# Mutating a minibinder against a Pseudomonas DUF4376 protein

The binder covers a helical surface on a DUF4376 domain-containing protein from Pseudomonas. The middle of this patch consists mostly of small or nonpolar side chains, with an arginine and an aspartate at one end and another arginine at the other.

Target sequence: MNIYELINGIWTGNSKEVTPFDGRPLNWVRTDVEPPTLSGAEVARWTGEGWETLAESPPDPAPAPDWPALIATRRWLAETSGTTFGGMPIDTERDSQALLTGAVVAAMQDPAYSVRWKTSAGFVDLSSPQIIAVASAVRAYVQACFNREAELLDAVADGSITAEMLEEGWPA

Starting minibinder, 74 residues: SREFFERILNAEDYDGVIPELLRRLAEVRKRLGGERAERVFDEFKRIMWRAIDSNDEEEKKRIYREAYDFLESQ

Folding the sequences together gives this model.
């Protein structure tokens, strides 16, 4: 009974005769199927049940992207790109998020509180109820961005993540 | 100072409380920079929304105090 050393599924040429009671290192396969005879640049790849002869060693796999970092960057972009409420554009930069959070506290304490709010379409006056509604909309928008980030991290964990997914599913 | 913050908070002077918290948030974010500053922003926002969502004025005060203490610990 033999074990065969693999790197990325490719036999290194090393083998060892073992008993049924011997341990097996993680990157070795135990099999009764002998590797094929190799010539020139040929290598043997383990298929899970036997050996496949390749004409040459496959290239080293490209490093996996740093998916969590790419996803966080894309979420930041979506989070800070703005949204709309009732057709009104709303700035969602983090400084604007902080100001709006403070404004909602003031609005909840004073029904006569109002603010002149800068938008890309000019300044608008927001009453206390309107400040609360806008702040709630921004909160929901930002939460949707983080929900999408969590979904993409789940796809990383299950191996289904793709570059196309990174550009999809962000709130509008 | 902590003494000043407690005084305006106990007096329910929210015109003073909110600008003080935002000023401290800005100071902390500037000092830390980068990913740490943004984690502080996220946690501060989460704390403030707990206060906004509360219907109990004494609970709100405890949460604003928690926000102050959080920023000071950074």
């Amino acid at each position: 009974m033999n074990i065969y050393e693999l790197i990325n599924g490719i036999w290194t040429g090393n083998s060892k005769e073992v008993t049924p009671f011997d341990g097996r290192p993680l990157n070795w396969v135990r099999t009764d199927v002998e590797p094929p005879t190799l010539s020139g640049a040929e290598v043997a790849r383990w298929t899970g049940e036997g050996w496949e002869t390749l004409a040459e060693s496959p290239p080293d796999p490209a490093p996996a992207p740093d998916w969590p970092a790419l996803i966080a960057t894309r979420r930041w972009l979506a989070e800070t790109s703005g949204t709309t409420f009732g057709g009104m554009p709303i700035d969602t930069e983090r400084d604007s998020q902080a100001l709006l959070t403070g404004a909602v506290v003031a609005a909840m304490q004073d029904p006569a509180y109002s603010v002149r709010w800068k938008t890309s379409a000019g300044f608008v006056d927001l009453s206390s109820p309107q400040i609360i509604a806008v702040a709630s909309a921004v909160r929901a928008y930002v939460q949707a961005c983080f929900n999408r980030e969590a979904e993409l991290l789940d796809a990383v964990a299950d191996g289904s993540i793709t570059a196309e997914m990174l550009e999809e599913g962000w709130p509008a | 100072s902590r003494e000043f913050f407690e005084r305006i908070l106990n007096a329910e002077d929210y015109d003073g409380v909110i600008p003080e918290l935002l000023r401290r948030l800005a100071e902390v974010r500037k000092r830390l920079g980068g990913e740490r500053a943004e984690r502080v922003f996220d946690e501060f926002k989460r704390i403030m929304w707990r206060a906004i969502d509360s219907n109990d004025e004494e609970e709100k005060k405890r949460i604003y105090r928690e926000a102050y203490d959080f920023l000071e610990s950074q």

The binder meets this surface with its second and third helices. All structures and outcomes here are computed rather than measured.

## Trial 1: I18V/D53M

I18V/D53M in the binder is expected to lower affinity for the target. In the starting design, Ile18 on helix 2 rests against target Gly102 and Val105, while Asp53 on helix 3 forms a salt bridge with target Arg139. The variant has no reliable modelled pose. Losing the charge pair is a plausible cause, but this trial cannot separate the two mutations, and neither is kept.

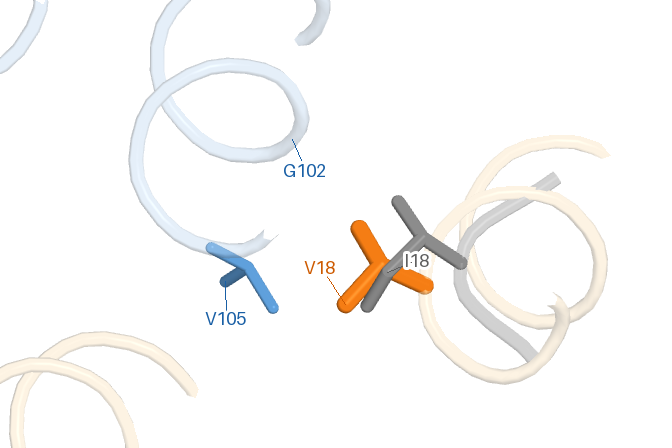
I18V beside target Gly102 and Val105, with the variant overlaid on the earlier pose, the old side chain in gray, the new one in orange and target residues in blue. Only one of the repeated predictions is pictured each time, with dashes for its possible hydrogen bonds; the text follows the consensus of the predictions, so the two can differ.

## Trial 2: K45M

Given K45M, the variant is expected to far surpass the starting design in binding the target. Lys45 on helix 3 makes a hydrogen bond to target Gln97, whereas methionine lies against target Gln97, Ala98 and Thr101. Binder Ile52 also picks up Thr101, though binder Tyr14 leaves target Gln109. Methionine probably suits this uncharged spot because it offers similar reach without the cost of burying a charge. K45M is carried forward.

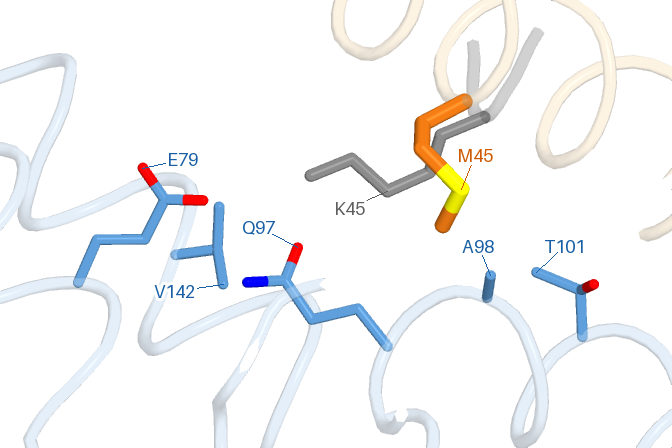
K45M with target Gln97, Ala98 and Thr101 among the surrounding residues.

## Trial 3: R29W/M48Q

With R29W/M48Q, the binder ends up with far worse predicted binding. Arg29 on helix 2 pairs with target Asp95, while Met48 on helix 3 has no consistent target contact in the best design so far. The variant cannot be placed with confidence. Tryptophan cannot replace the salt bridge, but glutamine could also disturb the binder's own packing, so the blame stays unassigned. Both are dropped.

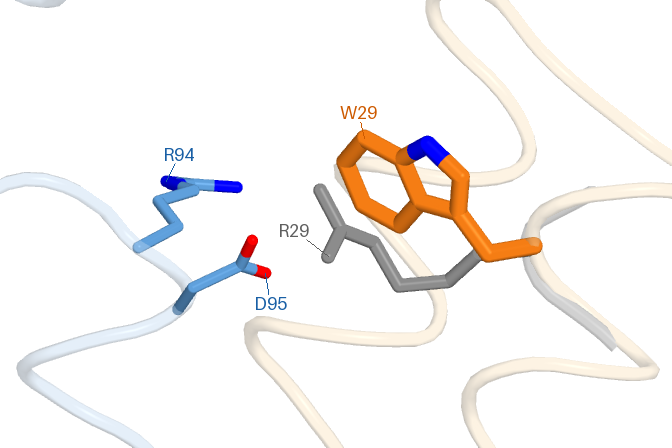
R29W near target Arg94 and Asp95, with the variant superimposed on the earlier pose.

## Trial 4: E38D

The E38D mutant is predicted to bind less avidly than the best design so far. Glu38 on helix 3 holds target Arg94 through a salt bridge, a backbone hydrogen bond and packing, and also touches target Trp76. Aspartate retains everything except the packing against Arg94. Length therefore seems to matter along with charge, and Glu38 stays.

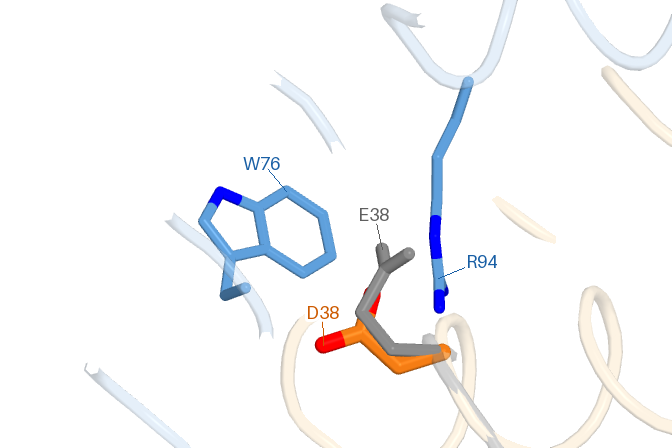
E38D with target Trp76 and Arg94.

## Trial 5: D42S

D42S is expected to lower affinity sharply. Asp42, a turn along helix 3 from Glu38, makes its own salt bridge to target Arg94. Serine is short and neutral, and the variant yields no dependable pose. The arginine appears to favor having both acids around it, so Asp42 is retained.

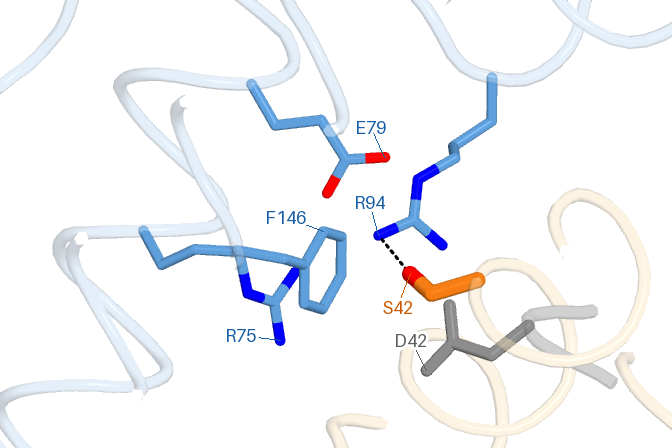
D42S with target Arg75, Glu79, Arg94 and Phe146.

## Trial 6: D53E

Given D53E, the variant is expected to fall short of the best design so far in binding. Glutamate preserves the salt bridge to target Arg139, but neighboring binder Ile52 loses contact with target Val104. Accommodating the longer acid may shift this end of helix 3. Asp53 stays.

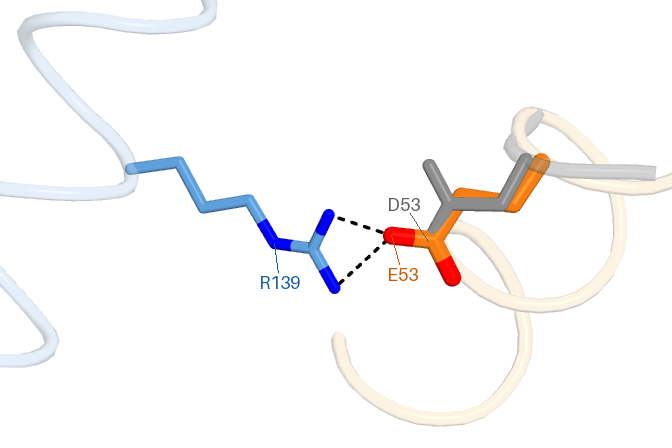
D53E facing target Arg139.

## Trial 7: I52Q

As for I52Q, predicted binding ends up much worse. Ile52 on helix 3 nestles against target Thr101, Val104 and Val105, while glutamine only grazes Thr101, Val104, Met108 and Arg139. Binder Trp49 gains target Val142, but binder Met45 loses Ala98 and Thr101, and binder Glu38 loses Trp76. A polar amide seems poorly suited to this greasy patch, and the mutation is discarded.

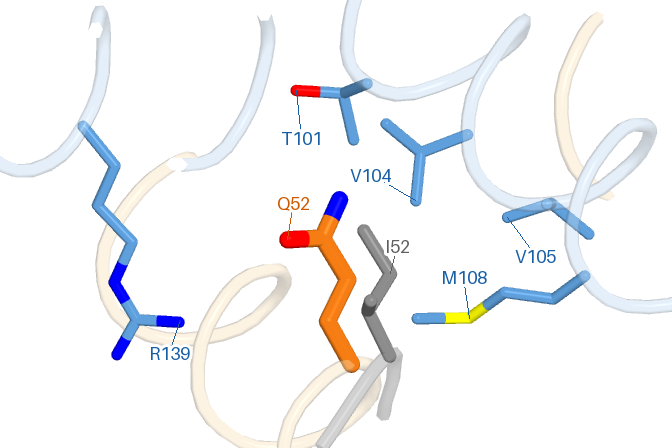
I52Q among target Thr101, Val104, Val105, Met108 and Arg139.

## Trial 8: I52A

The I52A mutant is predicted to bind far less tightly than the best design so far. Alanine just brushes target Val104 and Met108, and new contacts from binder Trp49 to target Thr101 and Val104 do not compensate. Together with the glutamine result, this suggests that the position needs both bulk and nonpolar character. Ile52 remains.

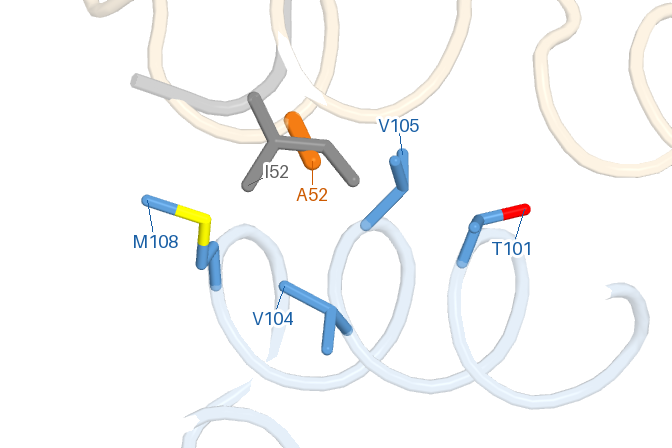
I52A with target Thr101, Val104, Val105 and Met108.

## Trial 9: F41W

F41W is expected to reduce affinity greatly. Phe41 on helix 3 lies against target Arg94 and Gln97, whose side chains offer a ring some hydrocarbon surface below their polar tips. With tryptophan, no trustworthy pose emerges. The larger ring may not fit, although that is only an inference. Phe41 is kept.

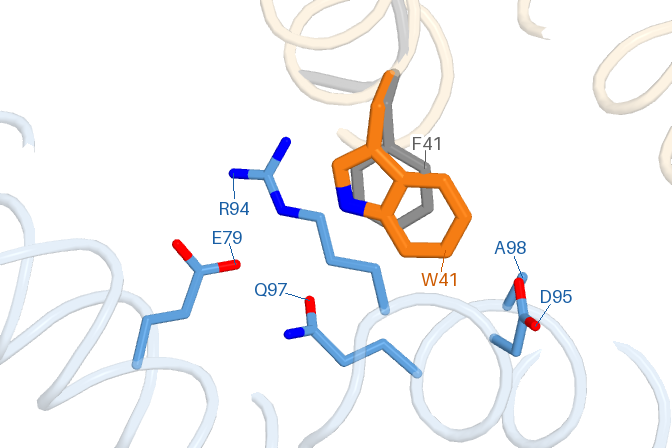
F41W overlaid on the earlier pose, near target Arg94, Asp95, Gln97 and Ala98.

## Trial 10: D15V/I18V

Given D15V/I18V, the variant is expected to outdo the best design so far in binding. On helix 2, Asp15 has no persistent target contact, and its replacement lightly touches target Gln109. Val18 keeps the contacts of isoleucine with target Gly102 and Val105. Elsewhere, binder Trp49 gains target Thr101 and binder Ile52 loses target Val104.

The valines may let helix 2 settle more comfortably on a mostly nonpolar surface, but neither can be credited alone. Both are carried forward. Since I18V is tolerated here, D53M becomes the likelier culprit in trial 1, though the backgrounds differ.

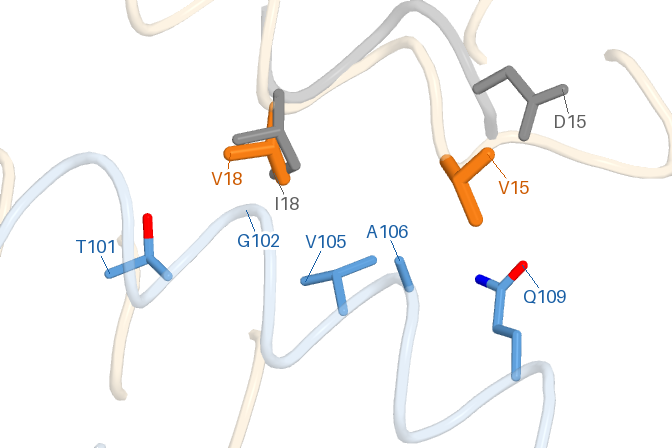
D15V/I18V opposite target Thr101, Gly102, Val105, Ala106 and Gln109.

## Trial 11: D42R/W49E

With D42R/W49E, modelled binding ends up far worse. Before the change, Asp42 pairs with target Arg94, and Trp49 on helix 3 spreads over target Thr101, Ala135 and Arg139. Afterward the pose is uncertain. Arginine would put like charges together and glutamate removes a broad aromatic surface, so either could be responsible. Neither is kept.

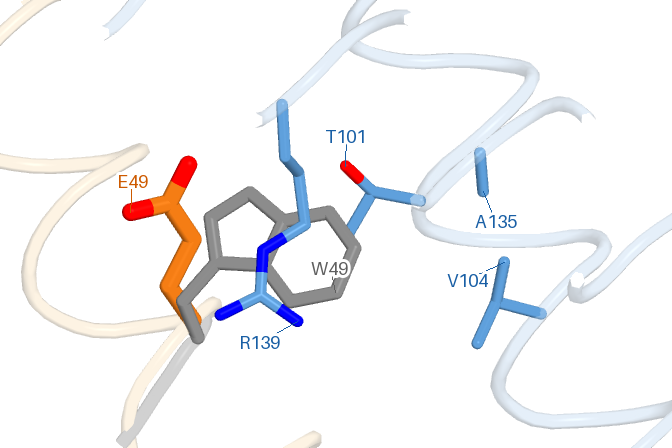
W49E with target Thr101, Val104, Ala135 and Arg139.

## Trial 12: F4E

The F4E mutant is predicted to bind more avidly than the best design so far. Position 4 is on helix 1, where neither side chain makes lasting contact with the target, so direct contacts do not explain the gain. The interface does adjust: binder Val15 gains target Val105, binder Val18 gains target Thr101, and binder Trp49 trades target Ala135 for Val104. An indirect effect on how the helices sit is possible. F4E is carried forward.

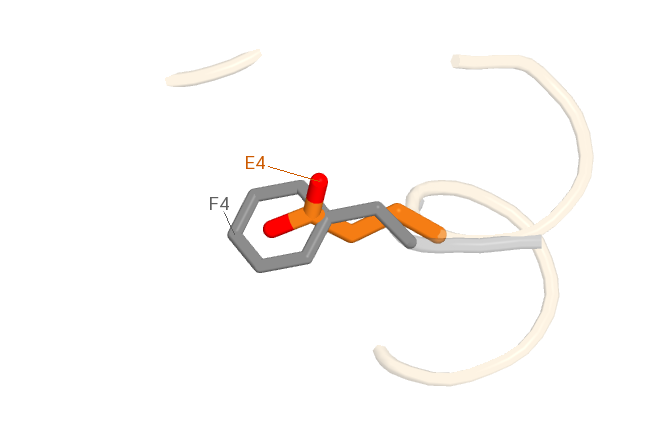
F4E, with no target residue near enough to be shown.

## Trial 13: V18L

V18L is expected to weaken affinity for the target. Leucine touches the same target residues as valine, namely Thr101, Gly102 and Val105, so the contacts give no explanation. Perhaps the beta-branched shape shared by valine and isoleucine fits better here. Val18 stays.

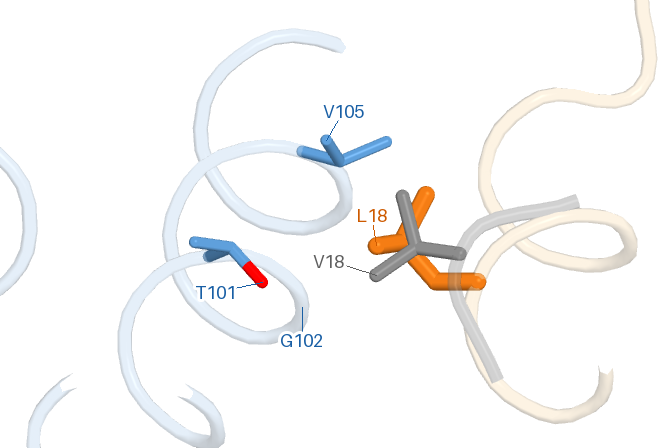
V18L against target Thr101, Gly102 and Val105.

## Trial 14: F41A

Given F41A, the variant is expected to fall far short of the best design so far in binding. Alanine removes the ring that covers target Arg94 and Gln97, and the complex can no longer be modelled reliably. With both a larger and a smaller residue faring badly, phenylalanine looks like a close match for the space and is retained.

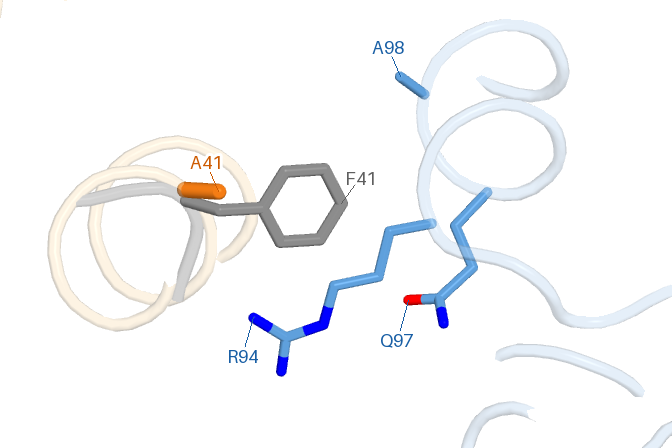
F41A superimposed on the earlier pose, beside target Arg94, Gln97 and Ala98.

## Trial 15: D53T

As for D53T, the binder ends up with much weaker predicted binding. The salt bridge to target Arg139 gives way to a glancing contact, and binder Met45 loses target Ala98. A short, neutral hydroxyl side chain apparently cannot stand in for the carboxylate. The mutation is dropped.

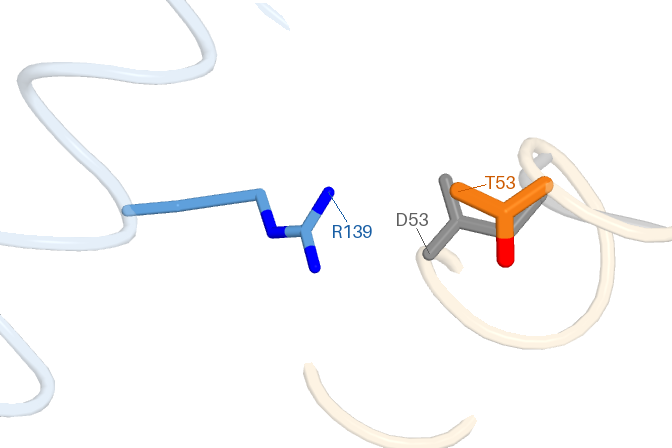
D53T next to target Arg139.

## Trial 16: D42N

The D42N mutant is predicted to bind less tightly than the best design so far. Asp42 now touches target Phe146 as well as pairing with target Arg94. Asparagine keeps the Phe146 contact but reduces the salt bridge to a hydrogen bond. Because the two side chains are so similar in shape, the loss points to charge. Asp42 stays.

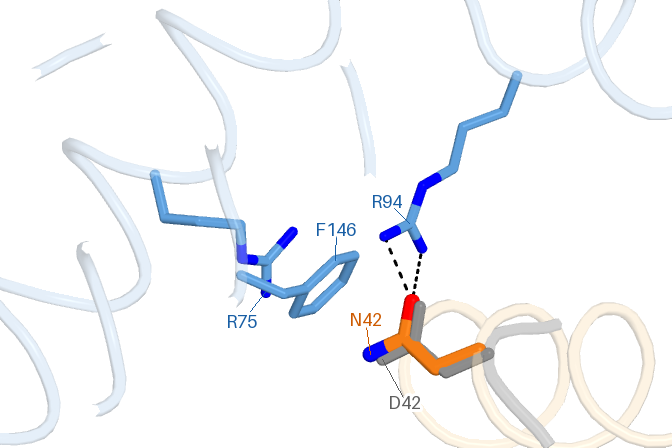
D42N with target Arg75, Arg94 and Phe146.

## Trial 17: D53W

D53W is expected to lower affinity. Tryptophan exchanges the salt bridge for packing across target Met108, Ile132, Ser136 and Arg139. Binder Trp49 regains target Ala135, while binder Val18 loses target Gly102. The wider footprint seems not to repay the lost charge pair, so Asp53 is kept.

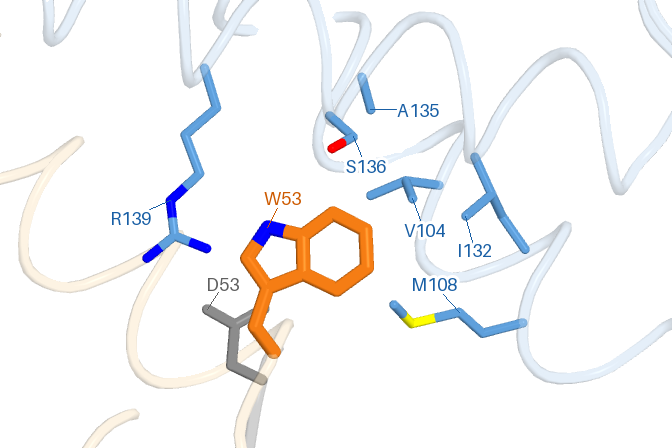
D53W with target residues including Met108, Ile132, Ser136 and Arg139.

## Trial 18: E38A

Given E38A, the variant is expected to trail far behind the best design so far in binding. Glu38 supplies a salt bridge, a backbone hydrogen bond and packing at target Arg94, whereas alanine makes no stable target contact. This fits the milder loss with aspartate, which retains the polar interactions. Glu38 remains.

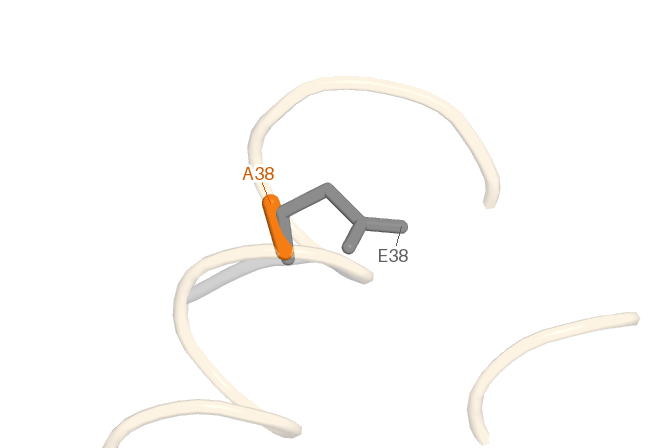
E38A with the old binder overlaid on the new pose and no target residue close enough to draw.

## The resulting design and what the target favors

The best design overall is F4E/D15V/I18V/K45M. It has a confidently modelled interface and is predicted to bind far better than the start.

Final sequence: SREEFERILNAEDYVGVVPELLRRLAEVRKRLGGERAERVFDEFMRIMWRAIDSNDEEEKKRIYREAYDFLESQ

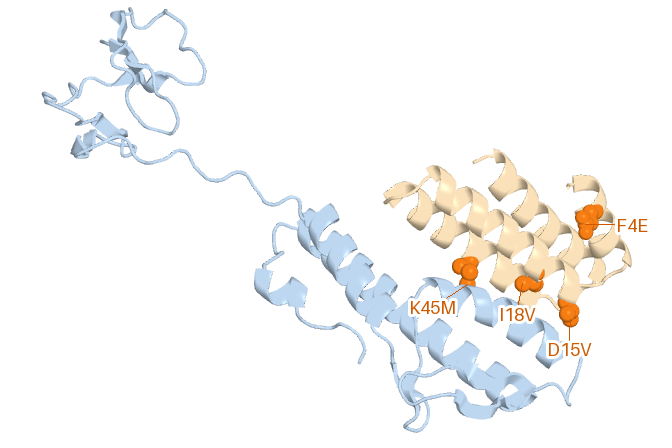
The whole final complex, with the target in pale blue, the binder in pale orange and the side chains that differ from the start as orange spheres.

The predictions favor a nonpolar center flanked by acids that meet the target's arginines. Target Arg94 is best served by binder Glu38 and Asp42, with Phe41 alongside, and target Arg139 prefers Asp53 to every replacement tried. In between, binder Met45 and Ile52 cover the stretch from target Gln97 to Val105, joined by valines at binder positions 15 and 18. Binder Arg29 and Trp49 look worth keeping for their salt bridge and aromatic packing, though neither is tested alone. Binder Glu4 is favored despite lying outside the interface.

The predictions argue against neutralizing the interface acids or changing their length, swapping Phe41 for something much larger or smaller, making position 52 small or polar, and placing lysine at 45 or leucine at 18.